# Mutating a minibinder against a phage terminase small subunit

The target is a putative P27 family phage terminase small subunit from Bacillota, possibly just one domain of it.

Target sequence: MTELEKLRKKIERAINKQMKEKKIDKHAHYKDLVKDYLSLWDIKNKLIQDIEFRGVSIKWSNGDSQGGYKKNESISELLKVNKQMLTILHDLGIRASDLKVVEEDEEL

Starting binder: SEEEPFTEEERERVAAFPEAMRRLYEVARAQGESPEEFLRIAREELEEATDDPAYKRAVLKLLRRIVASQ

Structure prediction before any mutation:
Amino acid sequence: MTELEKLRKKIERAINKQMKEKKIDKHAHYKDLVKDYLSLWDIKNKLIQDIEFRGVSIKWSNGDSQGGYKKNESISELLKVNKQMLTILHDLGIRASDLKVVEEDEEL
Amino acid sequence: SEEEPFTEEERERVAAFPEAMRRLYEVARAQGESPEEFLRIAREELEEATDDPAYKRAVLKLLRRIVASQ
Repeated sequence: MTELEKLRKKIERAINKQMKEKKIDKHAHYKDLVKDYLSLWDIKNKLIQDIEFRGVSIKWSNGDSQGGYKKNESISELLKVNKQMLTILHDLGIRASDLKVVEEDEEL
Repeated sequence: SEEEPFTEEERERVAAFPEAMRRLYEVARAQGESPEEFLRIAREELEEATDDPAYKRAVLKLLRRIVASQ
């Protein structure tokens, strides 16, 4: 099992624990929201991987005298995906900070 | 860090992705982007991504702290 797969299961367990405490863990709508959250988390990681591969700015050139940079579209998509993930947590009544998979050493 | 501490609402908005934002900055620096250029790009990307001012402010505050900590 990869480190990413281990983290995914840790996040899923943390969310399911919160849902069970709220007695909404068996409700089909909320179960679908959890599936959506984890799917978005997968997409978020793929967007990060793309940015690592292509960069924040993508160099283009069509000759010696023509060239420039364009923004990597994955950056705005990453920001949109992250915002939607927060919206899902809000709909579940779960605080992102309570999942304890975010920051351990950051000054927040 | 020279930034003000995060408020509770700001923490909630950024708690899920500080590592992702640090990774973005690392990539930008490796490409030769200055800290100032990175923040300009990030501001533009946020404007493209959403019109939610609280989300944009929280994310920019996180990014400024990441830049300042490096």

All structures and outcomes here are computed, so the rankings reflect predicted interfaces rather than measured affinities.

## Design 1: Y55R

Problem: In the binder's third helix, Tyr55 packs against the target's Lys83 and Leu86 and hydrogen-bonds to the Leu79 backbone. Can arginine do this job?

Solution: The design ranks far worse than the start, with no reliable binding pose. Arginine can donate hydrogen bonds, but it probably misses the ring's packing, and it brings positive charge toward Lys83.

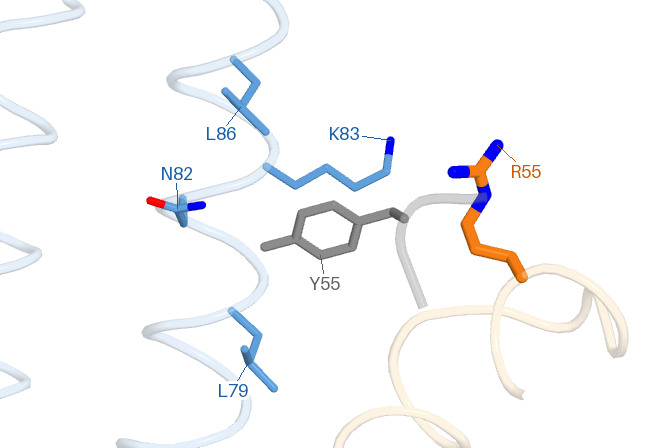
Y55R overlaid on the earlier pose by the target's Leu79, Asn82, Lys83 and Leu86, with the old side chain gray, the new one orange and target residues blue. Only one of the repeated predictions is pictured each time, with dashes for its possible hydrogen bonds; only those that persist from model to model count as bonds in the text.

## Design 2: A15Y, A20G, L46E, Y55V

Problem: Binder Ala15 rests on the target's Ala96 and Ser97, Ala20 on Ile48, and Leu46 on Leu79. What happens when all three change along with Tyr55?

Solution: The result is far inferior by the score, and its placement is uncertain. Crowding at 15, a helix-weakening glycine, a charge against leucine and the lost ring could each contribute.

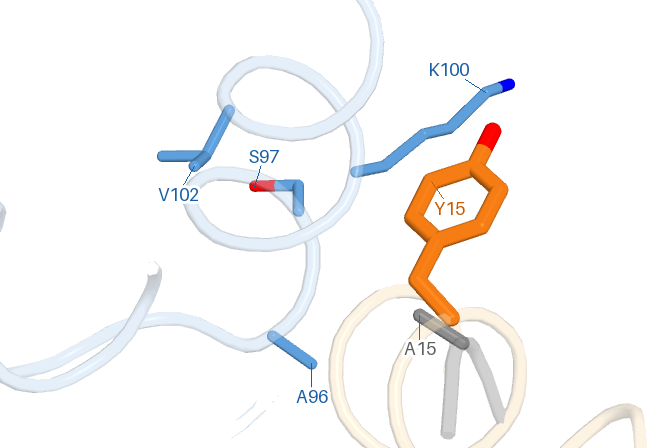
A15Y near the target's Ala96, Ser97, Lys100 and Val102.

## Design 3: A15I, F17A, R23A, L24Y

Problem: Along the binder's first helix, Ala15 touches the target's Ala96 and Ser97, Phe17 meets Asn82, Arg23 forms a salt bridge with Glu52, and Leu24 packs on Ile51 and Ile75. How does reshaping this face fare?

Solution: It ranks worse, and the binder docks differently. Tyr24 now lies on the target's Ile75 and Leu79 and hydrogen-bonds to Ser76, while Ala23 moves to Val56 and Ile75. These contacts apparently do not make up for the original fit and its salt bridge.

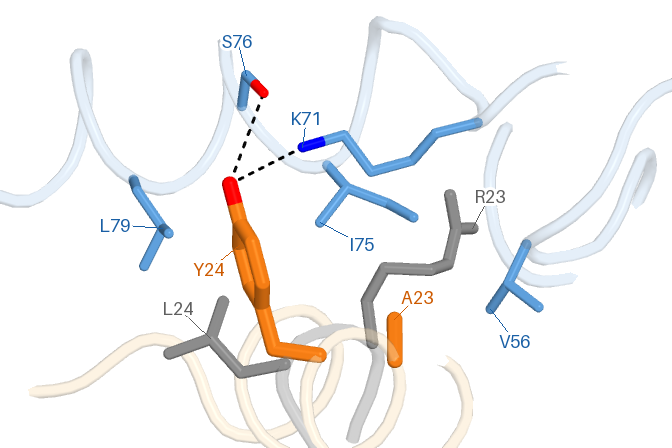
L24Y and R23A by the target's Val56, Ile75, Ser76 and Leu79, with the old binder overlaid on the new pose.

## Design 4: Y55V

Problem: Can valine, as the only mutation, replace binder Tyr55 against the target's Leu79, Lys83 and Leu86?

Solution: The swap is computed to be highly unfavorable, leaving no dependable pose. Valine adds no charge, so with arginine's result this suggests that tyrosine's ring and hydroxyl are what matter. This mutation alone could account for design 2.

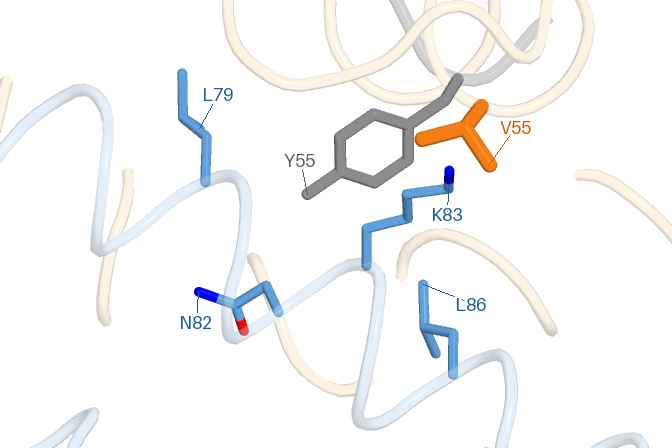
Y55V beside the target's Leu79, Asn82, Lys83 and Leu86.

## Design 5: E19Y

Problem: Glu19, in the binder's first helix, only grazes the target's Glu103. What does an aromatic ring do here?

Solution: The ranking is essentially unchanged, and the start remains the running best. Tyr19 packs on the target's Ile48, but a contact added at this seemingly peripheral position brings no clear gain.

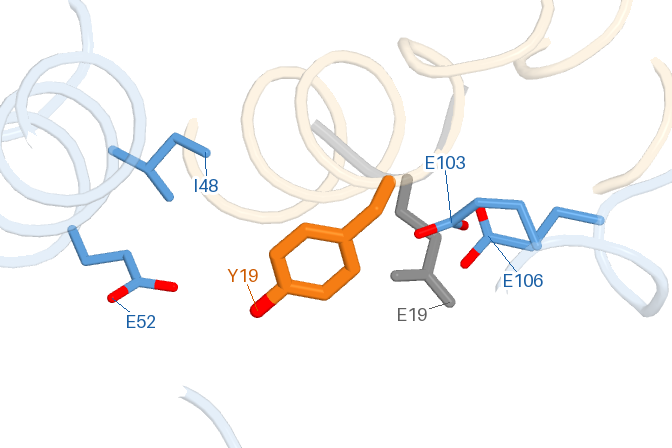
E19Y with the target's Ile48, Glu52, Glu103 and Glu106.

## Design 6: R11F, A16H, E19S, Y55L

Problem: Binder Arg11 hydrogen-bonds to the target's Leu108 backbone, and the Ala16 backbone bonds to Lys44. How does changing both work out, together with the lightly engaged Glu19 and the closely packed Tyr55?

Solution: This design ranks far worse. Phe11 packs on the target's Leu108 and His16 adds a hydrogen bond to Tyr37, but Leu55 hardly reaches Lys83 or Leu86. Binder Asp52 also loses its packing on Lys83. Removing tyrosine is the likeliest cause, though it is not isolated here.

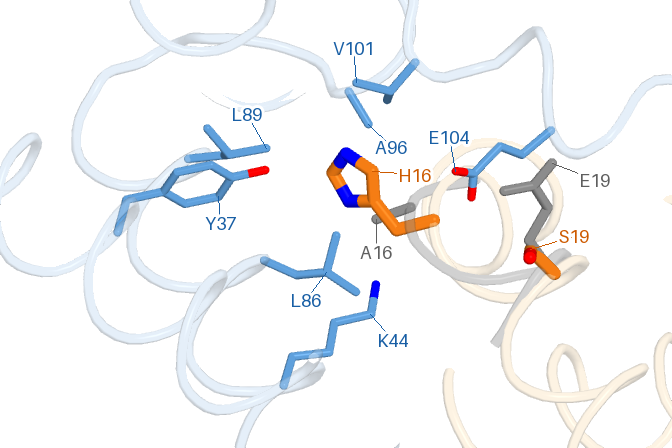
A16H and E19S among target residues including Tyr37, Lys44 and Glu104.

## Design 7: E12Q, R23Y, E44R, L46V

Problem: Binder Glu12 pairs with the target's Arg95 and bonds to the Ala96 backbone, while Arg23 pairs with Glu52. In the binder's second helix, Glu44 brushes the target's Lys71 and Leu46 packs on Leu79. What follows from replacing all four?

Solution: The design is inferior by the score, and the pose shifts. Gln12 and Arg44 find no stable partner, while Tyr23 and Val46 still pack on the target's Glu52 and Leu79. Lost salt bridges, including binder Glu8's to Arg95, may contribute.

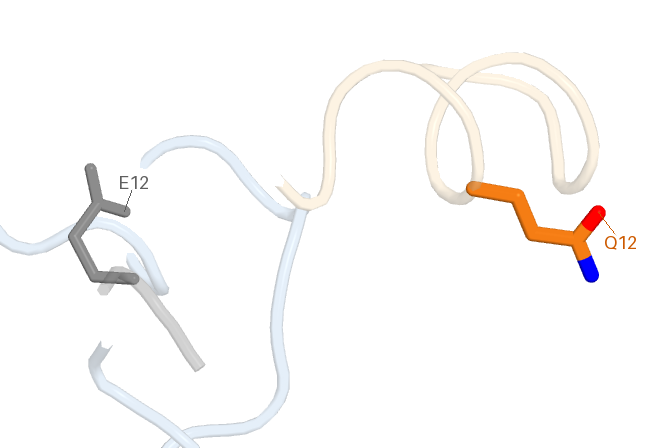
E12Q with the old binder overlaid on the new pose and no target residue near enough to draw.

## Design 8: E45R

Problem: Glu45, in the binder's second helix, packs on the target's Lys71 and Ile75 and hydrogen-bonds to the Ser76 backbone. What does reversing its charge do?

Solution: The design ranks about level with the running best. Arg45 keeps the packing despite sitting near the like-charged Lys71, and binder Glu48 gains a hydrogen bond to the target's Ser76. Negative charge at 45 seems dispensable.

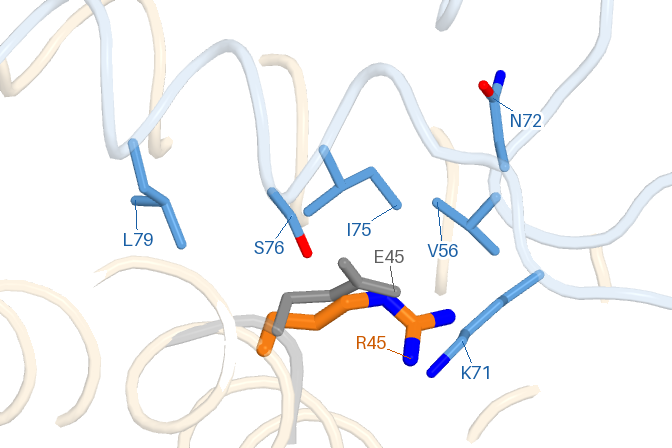
E45R near the target's Lys71, Ile75 and Ser76.

## Design 9: F17K, P18N, L24Q, I41R

Problem: Binder Phe17 meets the target's Asn82, Pro18 skims Glu103 and Leu108, Leu24 packs on Ile51 and Ile75, and Ile41 touches Val56. Can these positions all take polar side chains?

Solution: The set is computed to be strongly unfavorable, and no convincing complex emerges. Polar groups probably suit this largely hydrophobic surface poorly, and they may also destabilize the binder's fold.

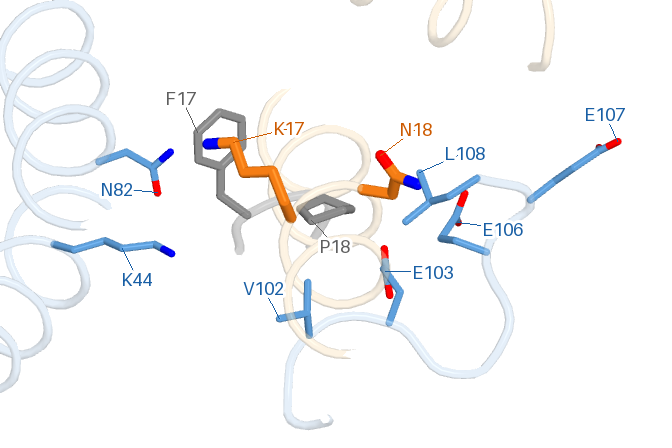
F17K and P18N overlaid on the earlier pose, near the target's Lys44, Asn82, Glu103 and Leu108.

## Design 10: F6Y, R11T, E12F, E19N

Problem: Binder Phe6 and Arg11 contact the target's terminal Leu108, Glu12 holds Arg95, and Glu19 lies loosely by Glu103. How does remodelling this end of the binder rank?

Solution: It comes out about even and is not kept. The pose shifts and the salt bridges to the target's Arg95 vanish, but Tyr6 packs on Leu86 and Thr87 and hydrogen-bonds to Thr87. These gains may offset the losses, so the Arg95 pairing looks replaceable.

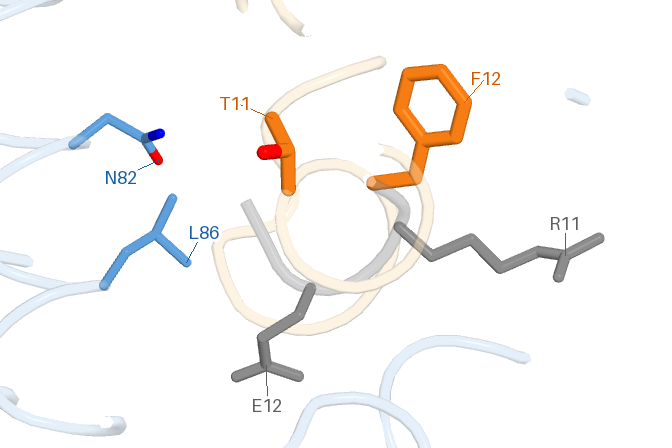
E12F and R11T with the target's Asn82 and Leu86, the old binder overlaid on the new pose.

## Design 11: E45S

Problem: Binder Glu45 stretches across the target's Lys71, Ile75 and Ser76. How does a short serine compare?

Solution: E45S ranks better and becomes the running best. Ser45 packs on the target's Ile75 and Ser76, and binder Glu48 now forms a salt bridge with Lys71. Since the long glutamate and arginine rank alike, the benefit plausibly comes from a smaller side chain fitting more easily against the target helix.

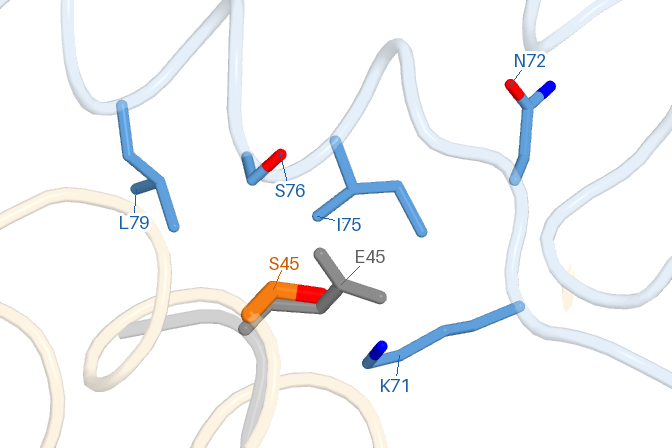
E45S beside the target's Lys71, Ile75 and Ser76.

## Design 12: Q31I

Problem: Late in the binder's first helix, Gln31 packs on the target's Gly55 and hydrogen-bonds to the backbone of Val56 and Ser57. Will isoleucine serve here?

Solution: The mutation is computed to be unfavorable relative to the E45S design. Ile31 makes only glancing contact with Val56 and Ser57. Exposed backbone likely calls for a polar partner, which glutamine's amide supplies and a hydrocarbon cannot.

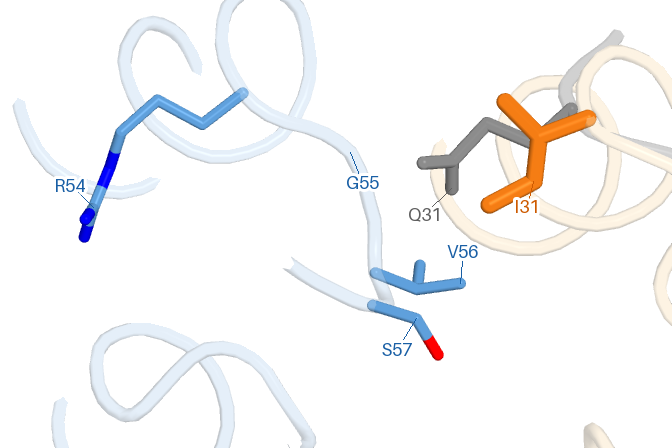
Q31I by the target's Arg54, Gly55, Val56 and Ser57.

## Design 13: A16G

Problem: Binder Ala16 hydrogen-bonds to the target's Lys44 through its backbone. Does its methyl group matter?

Solution: The ranking barely moves, so alanine stays. Gly16 keeps the bond, which needs no side chain, and small contact changes elsewhere seem to have little net effect.

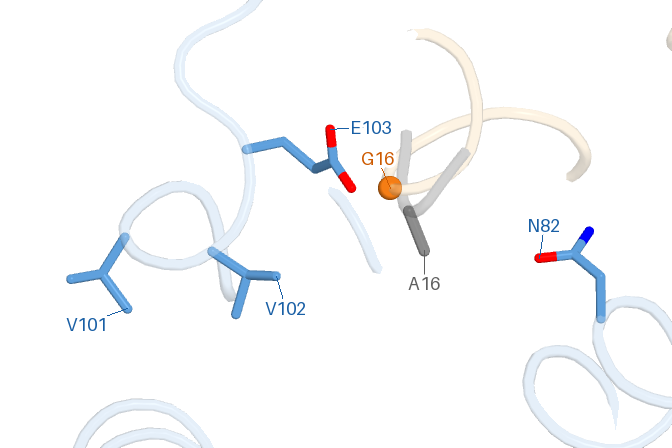
A16G with the target's Asn82, Val101, Val102 and Glu103.

## Design 14: E33H, I41Q, E48Q, Y55V

Problem: In the running best, binder Glu33 bonds to the target's Ser57, Ile41 packs on Lys71, and Glu48 pairs with that lysine. Tyr55 adds a hydrogen bond to Asn82 to its earlier contacts. What if all four change?

Solution: The design is far inferior by the score, with a shifted pose. Gln48 still hydrogen-bonds to the target's Lys71, but His33 scarcely touches Ser57, and Gln41 and Val55 make no lasting contact. Given design 4, valine at 55 is the main suspect.

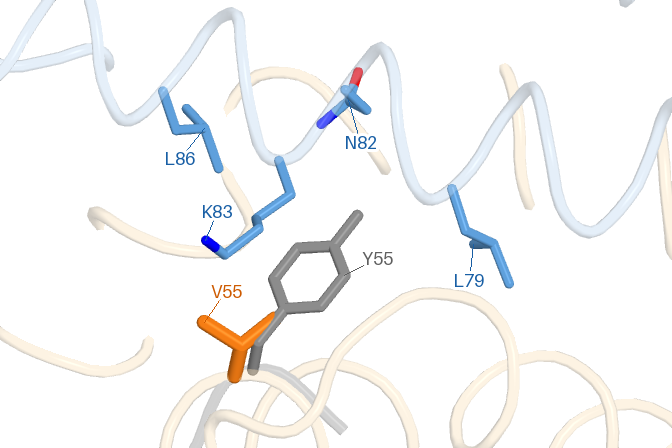
Y55V with the target's Leu79, Asn82, Lys83 and Leu86.

## Design 15: F17L, P18V, E19G, A30R

Problem: Binder Phe17 now packs on the target's Leu78, Leu79 and Asn82, and Pro18 on Val102. Glu19 grazes Glu103, while Ala30 has no regular partner. How do these first-helix mutations fare together?

Solution: The design is superior by the score, and all four join E45S in the running best. Leu17 retains the target's Leu79 and Asn82, Val18 packs on Leu108, and binder Arg22 gains a bond to the Glu107 backbone. Gly19 and Arg30 contribute little direct contact. Removing an acid and adding hydrophobic packing may suit the target's acidic, leucine-tipped tail, but no single mutation can be credited.

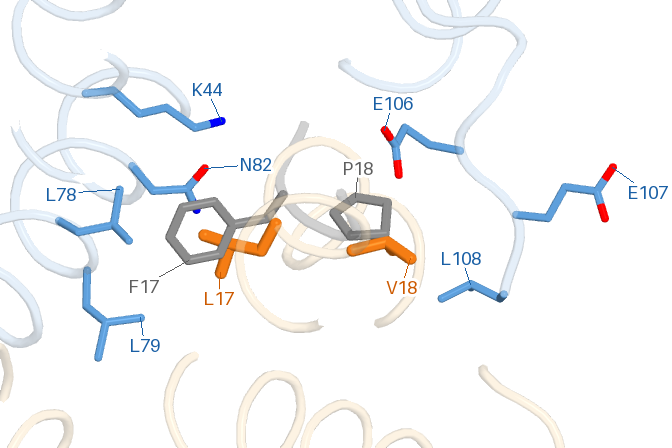
F17L and P18V among target residues including Leu79, Asn82, Glu107 and Leu108.

## Design 16: V27T

Problem: Binder Val27 packs on the target's Glu52, Gly55 and Val56. What happens when a hydroxyl replaces one of its methyl groups?

Solution: The two designs rank much the same, and valine is retained. Thr27 keeps only the Gly55 contact, while binder Arg23 gains packing on the target's Ile48 and Glu52. Threonine's similar shape may explain the tolerance.

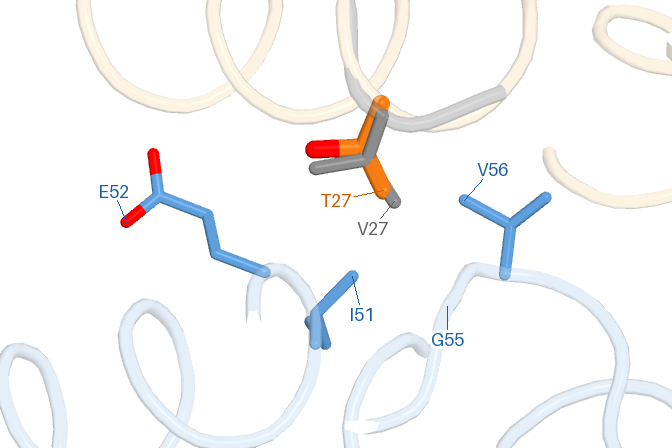
V27T near the target's Ile51, Glu52, Gly55 and Val56.

## Design 17: F6V, L17S, R22S, R65V

Problem: Binder Phe6, Arg22 and Arg65 hold the target's tail at Glu107 and Leu108, while Leu17 packs on Leu79 and Asn82. Can smaller residues stand in?

Solution: The design ranks worse than the running best. Val6, Ser22 and Val65 lose steady contact with the target, and Ser17 only brushes Leu79. The shorter side chains probably lack the reach to hold the tail and cover the helix.

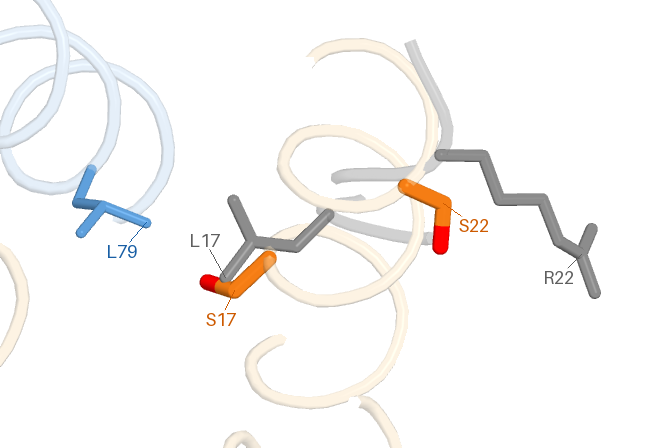
L17S and R22S with the target's Leu79, the old binder overlaid on the new pose.

## The overall best design

Design 15 is the overall best, carrying F17L, P18V, E19G, A30R and E45S. It ranks better than the start, and its interface is predicted with confidence.

Final binder: SEEEPFTEEERERVAALVGAMRRLYEVARRQGESPEEFLRIARESLEEATDDPAYKRAVLKLLRRIVASQ

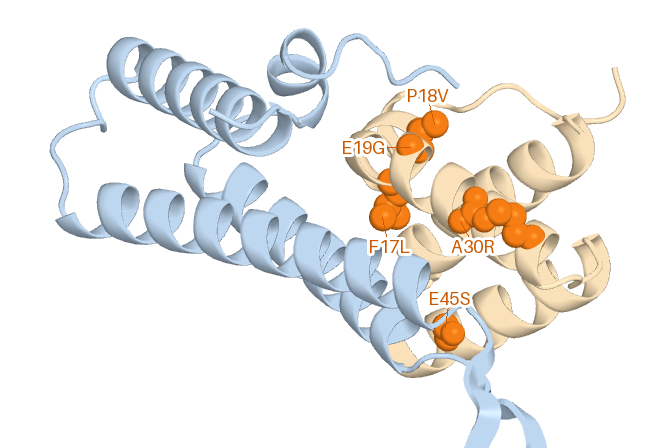
The whole final complex, with the target pale blue, the binder pale orange and side chains that differ from the start as orange spheres.

## What this target wants from a binder

The predictions most clearly favor tyrosine at binder position 55, packing on the target's Lys83 and Leu86 and hydrogen-bonding to Leu79 and Asn82. Every design that replaces it ranks far worse. Single mutations also favor a small serine at 45, against the target's Ile75 and Ser76, and glutamine over isoleucine at 31, facing the Val56 and Ser57 backbone.

Evidence from combined mutations is less direct, but it favors hydrophobic side chains at binder positions 17, 24 and 46, over the target's Ile51, Ile75, Leu78 and Leu79. It also supports holding the target's tail with Phe6, Val18, Arg22 and Arg65. Around this core, the best model pairs binder Arg23, Glu48 and Asp52 with the target's Glu52, Lys71 and Lys83. Binder Glu8 and Glu12 pair with Arg95, though other contacts appear able to substitute. Binder positions 16, 19 and 27 tolerate some variation.

The predictions argue against removing Tyr55, losing the hydrogen bonds at 31, making the hydrophobic face polar, or shortening several tail contacts at once.